Q: The target is a DUF4375 domain-containing protein from Blastocatellia: METEDPLAGIWNDLPLTDDVDENLAWYRRLTRVQQVIYSTSNLTAEVYNGGFHQYFDNSSGLNAPEAADNFQELGLDDVADLVKEAMLVFGSDFPRDREARQAFLEAIPGDEPSEWNPFFLLDDRFYEIIKIPGAPPLHDEDRLTVALKNLVVKADS

The starting binder is a nanobody, numbered sequentially along its chain: QVQLQESGGGLVQPGGSLRLSCIASGRTSSINIAGWFRQVPGKERTFVSGIFVFIGTTYYVNSVKGRFTISRDRAKNTVYLQMNSLKPEDTAVYYCAAKDDRDNALYWGQGTQVTVSS

The predicted pose of the binder on its target:
Amino acid sequence: METEDPLAGIWNDLPLTDDVDENLAWYRRLTRVQQVIYSTSNLTAEVYNGGFHQYFDNSSGLNAPEAADNFQELGLDDVADLVKEAMLVFGSDFPRDREARQAFLEAIPGDEPSEWNPFFLLDDRFYEIIKIPGAPPLHDEDRLTVALKNLVVKADS
Amino acid sequence: QVQLQESGGGLVQPGGSLRLSCIASGRTSSINIAGWFRQVPGKERTFVSGIFVFIGTTYYVNSVKGRFTISRDRAKNTVYLQMNSLKPEDTAVYYCAAKDDRDNALYWGQGTQVTVSS
Repeated sequence: METEDPLAGIWNDLPLTDDVDENLAWYRRLTRVQQVIYSTSNLTAEVYNGGFHQYFDNSSGLNAPEAADNFQELGLDDVADLVKEAMLVFGSDFPRDREARQAFLEAIPGDEPSEWNPFFLLDDRFYEIIKIPGAPPLHDEDRLTVALKNLVVKADS
Repeated sequence: QVQLQESGGGLVQPGGSLRLSCIASGRTSSINIAGWFRQVPGKERTFVSGIFVFIGTTYYVNSVKGRFTISRDRAKNTVYLQMNSLKPEDTAVYYCAAKDDRDNALYWGQGTQVTVSS
């Protein structure tokens, strides 16, 4: 019997639309392990590549509430709290609809990579808190990498 | 629009090695997840390995863990699959796949044949 495949499910019936209901239905069909791996890894990758602004501008930003919960499940409560703080930039009623998020983001002076970007300080905090405390300066793992390895090992046992 | 081109397949004896390449061209900056799949005639295409391109985090089906290594070179828009200790059951057509998060698009390569036979 092949053990659980962490990424196989993300390719099944992959939604190629911005439709919130289709994306949530697809997410819910993932195994719990797949949900945790996908939501946290995708957020982290987007933030590393272009900050929270990029994450929320893209369709996968619709899963920010789940990513926050899943960081908390991994024991990364400070990261989970930071994600929730980033969601509050949109107000108390986080917009899952991509067009709504993009309309909000267009109202921000987004052509300036400056401290006036509401995500600027949040991005810097993300990069700082994701580091393993006390790790050597050139250590290439972060707290998410370690947590996900532990999750995968536990699921295999 | 993204195009994927696989290469590196071939005939190899059990215990041998091959390295597959998947070169992406076009508007590639938004590709967030890439993977390798394989298909045996008459069977469904199955997942082999995946990578979150922006952060380099990798995943494998259990049957290939320790033998296969997925990697990427972002400067060359290329994803690799290093296949070591090959077994006859690894015989398949191998496909590269990539998801573009900005445009919500899924792209596939044409496939490359890997045959492991004594």

A: None of these binders has been made or assayed; structures and outcomes alike are computed predictions.

Q: The first trial is N104H, in the binder's CDR3. Is predicted binding stronger or weaker?

A: Much weaker. The asparagine rests against target L16 and hydrogen-bonds to target D18 and the T17 backbone. With histidine, the binder has no reliable modelled placement. The larger ring may be unable to reproduce those bonds.

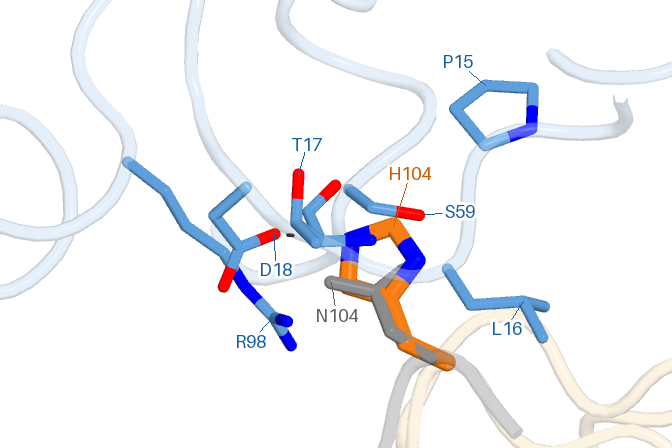
N104H beside target L16, T17 and D18, with the old side chain gray, the new one orange and target residues blue. Each close-up shows one of several predicted models, with close polar atoms joined by dashes; only those that persist from model to model count as bonds in the text.

Q: Which better describes K99R, also in CDR3: a stronger predicted binder than the baseline, or a weaker one?

A: A weaker one. Lysine and arginine both lean on target L14, so the broader charged tip finds no new partner. Elsewhere, binder D101 gains contact with target S60, while binder R74 loses its hydrogen bond to target N49. The local contacts don't explain the decline.

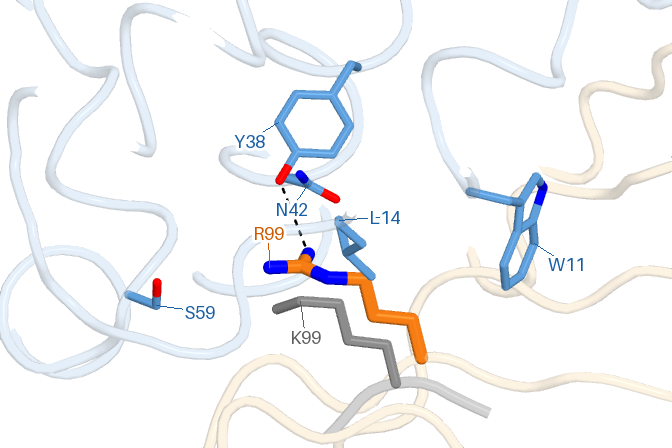
K99R near target W11, L14 and Y38.

Q: How would you tag the prediction for D101N in CDR3: better, worse or tie?

A: Worse. The aspartate hydrogen-bonds to target S60 but lies near the like charge of target E46. Asparagine removes that repulsion, bonds to E46 and touches target N58, yet gives up the S60 bond. That bond may matter more than the charge relief.

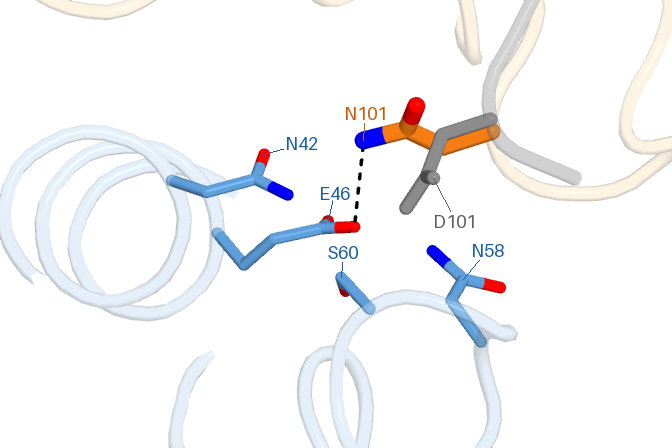
D101N among target E46, N58 and S60.

Q: Hypothetically, would I55T in CDR2 together with L106W in CDR3 make binding worse or better?

A: Far worse, as modelled. Binder I55 lies against target T44, A45 and Y48, and binder L106 nestles among target W11, L14 and L16. The variant cannot be placed with confidence. Tryptophan could crowd that hydrophobic patch, but this trial doesn't separate the substitutions.

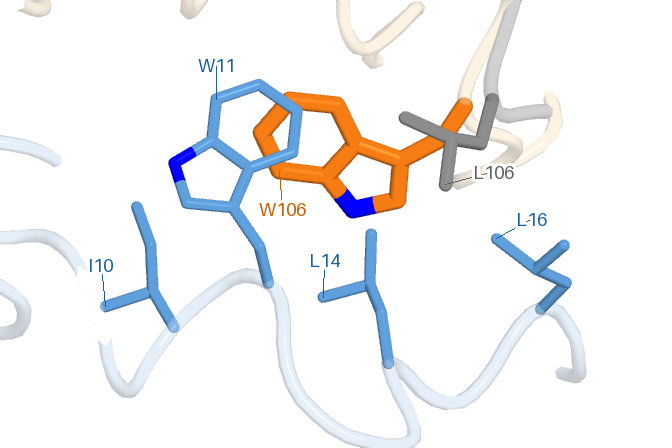
L106W near target W11, L14 and L16, with the variant laid onto the earlier design's pose.

Q: Is F52Q in CDR2 expected to improve binding, or is it a liability?

A: It's a large predicted liability. The phenylalanine covers target L7, S41 and N42. Glutamine hydrogen-bonds to S41 and N42 but leaves L7, and other binder contacts with target W11, A45 and N49 disappear. New polar bonds seem a poor exchange for a buried aromatic ring.

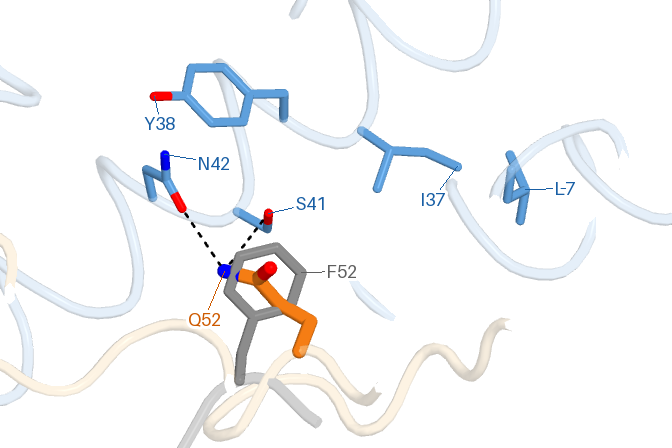
F52Q beside target L7, S41 and N42.

Q: Judge I55D, in the same loop: does predicted binding drop?

A: Yes, it drops. Isoleucine's contacts with target T44, A45 and Y48 give way to a hydrogen bond with target S41 and contact with T145. Binder R74 also loses its bond to target N49. Partly burying a charge probably costs more than the new bond repays.

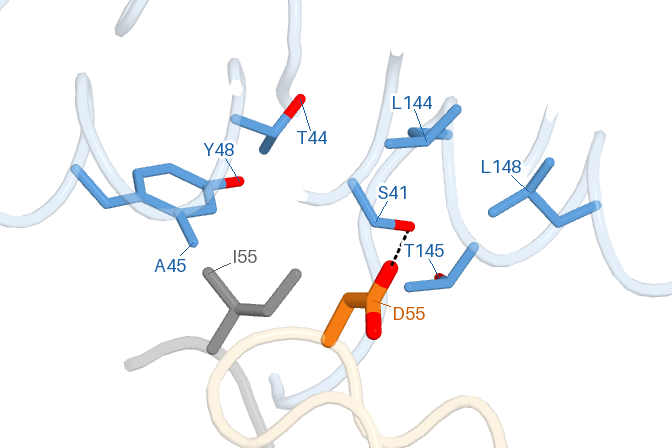
I55D among target S41, T44, A45, Y48 and T145.

Q: Back in CDR3, which word fits the predicted binding of N104F: stronger or weaker?

A: Weaker by far, with no dependable bound arrangement. Phenylalanine could in principle lie against target L16, but its side chain cannot replace asparagine's hydrogen bonds to target T17 and D18.

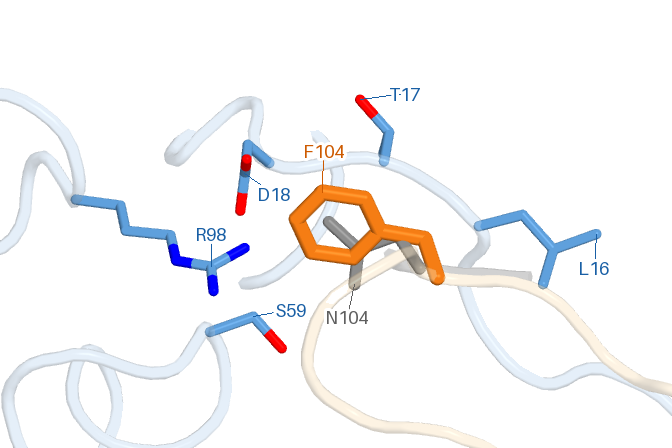
N104F beside target L16, T17 and D18.

Q: Is G50R, in CDR2, modelled as a stronger binder than the baseline or a weaker one?

A: A weaker one. Glycine only grazes target L7, whereas arginine reaches target W11. The binder gains contacts with target E46, N49 and S59, but its N62 leaves target T3 and its R74 stops bonding to N49. A long, charged side chain may sit poorly in these nonpolar surroundings.

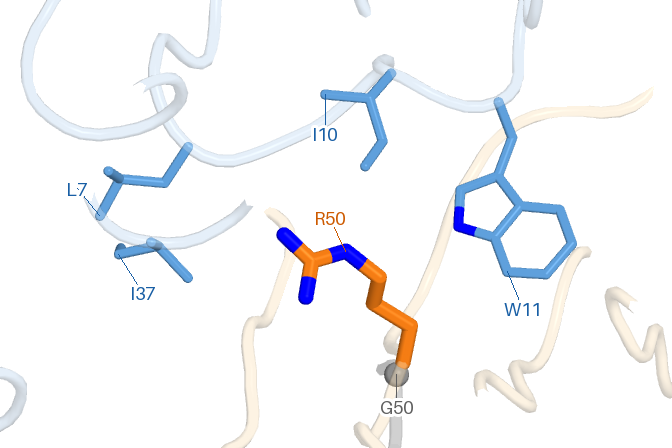
G50R near target L7, I10 and W11.

Q: D101T and L106M come together in CDR3. Is the prediction better, worse or a tie?

A: Much worse. In the baseline, binder D101 bonds to target S60 and binder L106 meets target W11, L14 and L16. The variant's placement is too uncertain to show what replaces those contacts, and either substitution could be responsible.

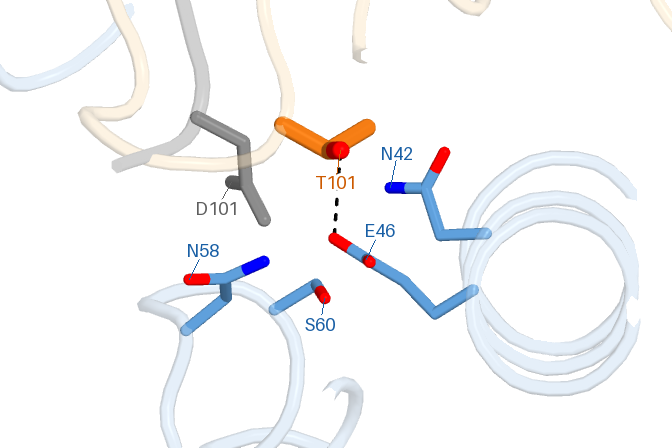
D101T among target E46, N58 and S60.

Q: Would N104G, in CDR3, make this a worse binder or a better one?

A: A far worse one in the prediction, with no trustworthy complex. Glycine removes the side chain that engages target L16, T17 and D18, and may loosen the loop. Since histidine and phenylalanine also fare badly, asparagine's particular size and bonding geometry appear to matter.

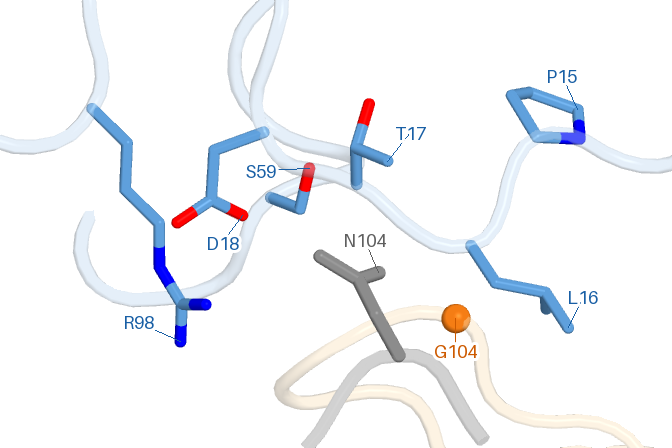
N104G near target L16, T17 and D18, with the variant laid onto the earlier design's pose.

Q: Does G50Q in CDR2 help predicted binding, or is it a liability?

A: It's a severe liability. Glycine sits just within reach of target L7; with glutamine, the binder's position is unresolved. Taken with arginine, this suggests that long side chains fit poorly here, charged or not, though it doesn't explain why glutamine fares worse. The starting design is still the baseline.

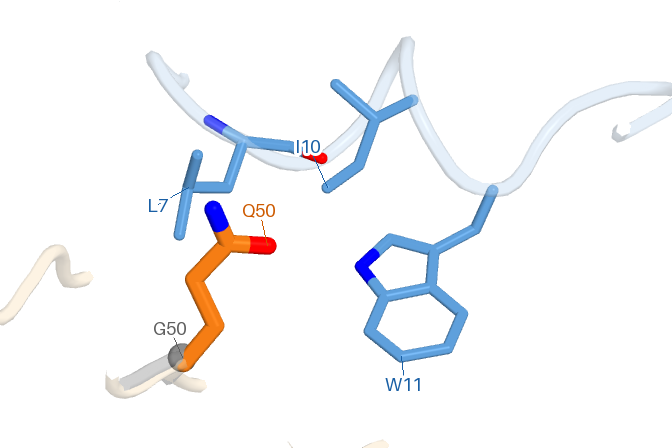
G50Q near target L7, I10 and W11, with the variant laid onto the earlier design's pose.

Q: Judge A34V in CDR1 with K99L in CDR3: does computed binding drop?

A: No, it climbs, and both substitutions enter the baseline. Binder position 34 only brushes target W11 before and after. Leucine at 99 keeps lysine's contact with target L14 and adds W11, while binder D101 gains contact with target S60. An uncharged, branched side chain plausibly suits this greasy patch better than lysine or arginine, but neither substitution is tried alone.

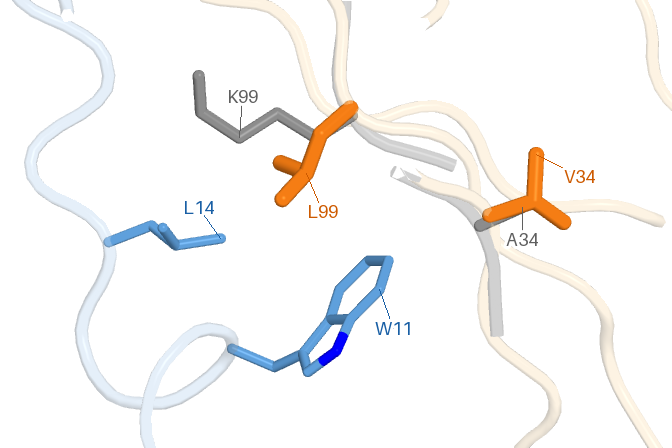
K99L and A34V beside target W11 and L14.

Q: With R102A in CDR3, is predicted binding stronger or weaker?

A: Neither; about equal, so the baseline keeps arginine. This position hydrogen-bonds to target R98 through its backbone, which alanine preserves, suggesting that the side chain adds little. Elsewhere, binder V61 gains a backbone bond to target D5, and binder N104 loses a bond to target S59.

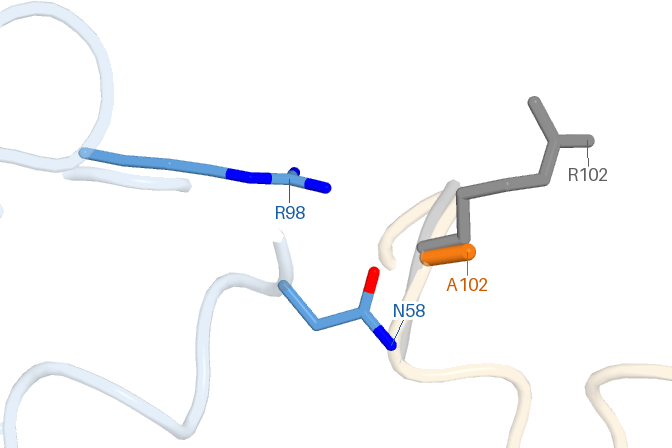
R102A near target N58 and R98.

Q: Which describes F54A in CDR2: a stronger predicted binder than the baseline, or a weaker one?

A: A stronger binder, and it becomes the baseline. Phenylalanine touches target A45 and N49; alanine keeps only A45. In CDR1, binder S30 now hydrogen-bonds to target E46 and Q54, and the binder's S29 backbone also bonds to Q54. Removing the ring may let that loop settle closer, outweighing the contacts binder F52 loses with target N42 and binder I55 loses with target A45 and Y48.

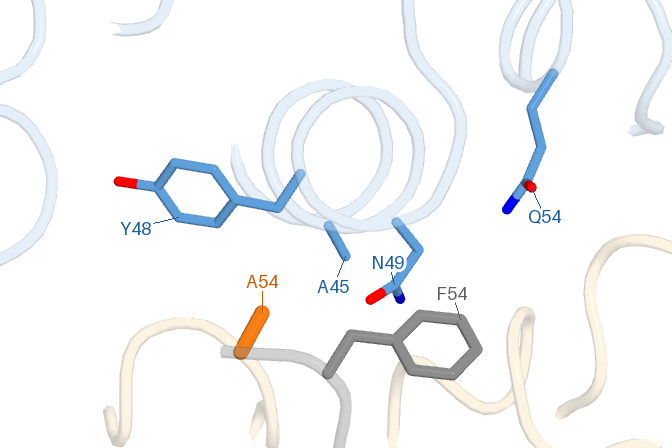
F54A beside target A45, N49 and Q54.

Q: Tag the prediction for G35L in CDR1 with F52V in CDR2: better, worse or tie?

A: Worse. Leucine presses against target W11, which glycine hardly reaches. Valine keeps phenylalanine's contact with target S41 but loses I37. Despite new contacts from binder F47 and T57, binder S30 and N32 lose hydrogen bonds to target E46, Q54 and N42. Losing the aromatic ring may hurt, as F52Q suggests, but so may the added bulk at 35.

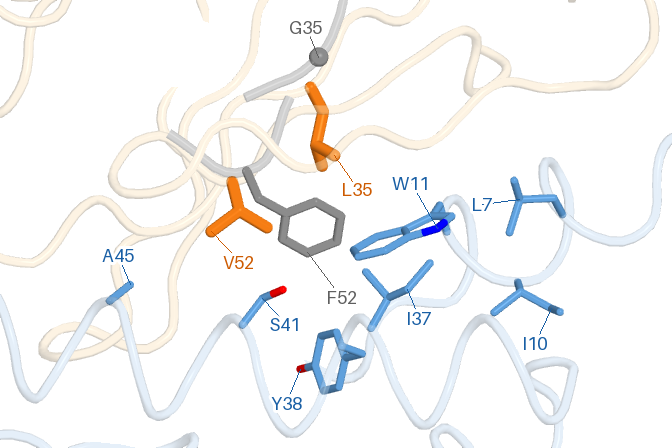
F52V and G35L near target W11, I37 and S41.

Q: Hypothetically, would I55T alone in CDR2 make binding worse or better?

A: Neither, by prediction, so isoleucine stays. In this baseline it touches target L144 and bonds through its backbone to target T145. Threonine retains both and adds target S41 and L148, so a neutral, branched replacement seems tolerable. That casts suspicion on L106W in the earlier pair, although the baseline has since changed.

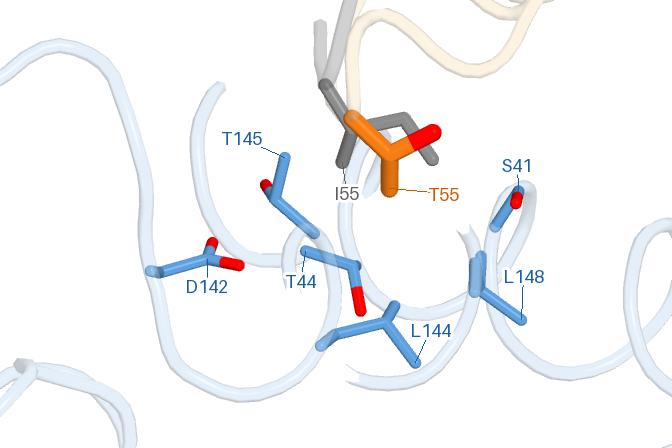
I55T among target S41, L144, T145 and L148.

Q: Do L99N and D101S, both in CDR3, improve predicted binding, or are they a liability?

A: Together they're a major liability. Asparagine at 99 keeps target L14 but loses W11. Serine at 101 bonds to target E46 and retains backbone bonding to S59, but lacks aspartate's contacts with target N58 and S60. Binder S30 and N104 also lose their bonds to target E46 and T17, respectively. Both the thinner hydrophobic contact and the disturbed polar network could contribute.

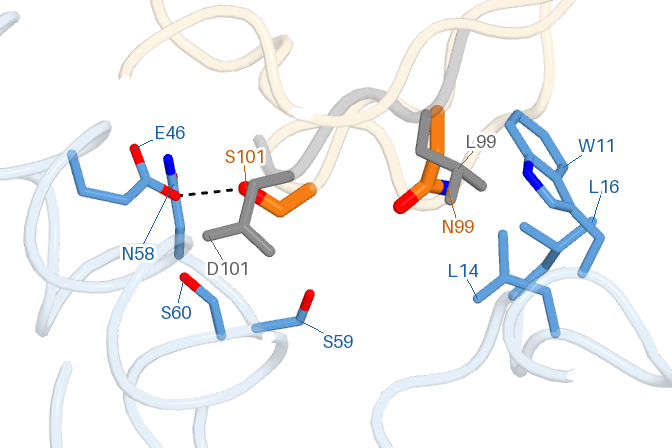
D101S and L99N near target W11, L14, E46, S59 and S60.

Q: Judge T57I in CDR2: does modelled binding drop?

A: No, it rises, and the substitution is kept. Threonine merely skims target L148, while isoleucine lies against both L148 and K149. Replacing a hydroxyl with hydrocarbon probably suits the leucine and the lysine's nonpolar stem. Binder R72 also gains a salt bridge to target D140, and binder Y59 and N62 pick up target D5 and T3.

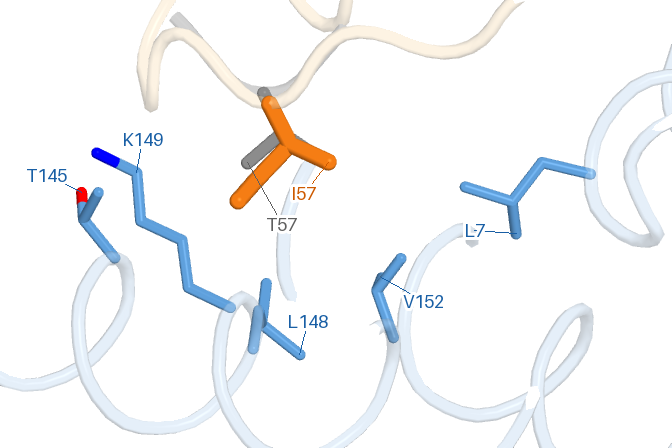
T57I beside target L148, K149 and V152.

Q: Which design comes out best overall?

A: The one carrying A34V, F54A, T57I and K99L. It is predicted to bind far better than the start, and its interface is modelled with confidence: QVQLQESGGGLVQPGGSLRLSCIASGRTSSINIVGWFRQVPGKERTFVSGIFVAIGITYYVNSVKGRFTISRDRAKNTVYLQMNSLKPEDTAVYYCAALDDRDNALYWGQGTQVTVSS

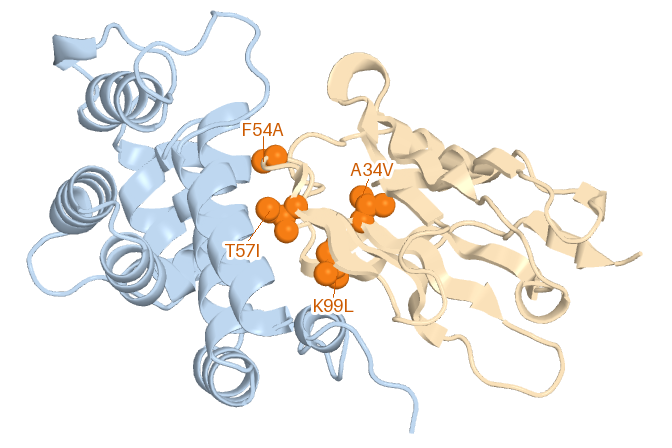
The whole final complex, with the target pale blue, the binder pale orange and the side chains that differ from the start as orange spheres.

Q: What does this target want from a binder?

A: The predictions favor hydrophobic cover around target W11, supplied by binder I33, F37, F47, A97, L99 and L106. They also favor an aromatic ring at binder 52, against target I10, I37 and S41, and a nonpolar side chain at binder 57, against target L148 and K149. A small residue at binder 54 appears to let CDR1 bond to target E46 and Q54.

On the polar side, they favor keeping binder N104 for target T17 and D18, and binder D101 for target S59 and S60, despite the nearby negative charge. There is some latitude at binder 102, which tolerates alanine, and at 55, which tolerates threonine.

They disfavor long side chains at binder 50, aspartate at 55, glutamine at 52 and arginine at 99. Every variant that alters binder D101, N104 or L106 fares worse, though L106 changes only alongside another substitution. An added hydrogen bond is not enough to improve predicted binding when it displaces a better-fitting contact.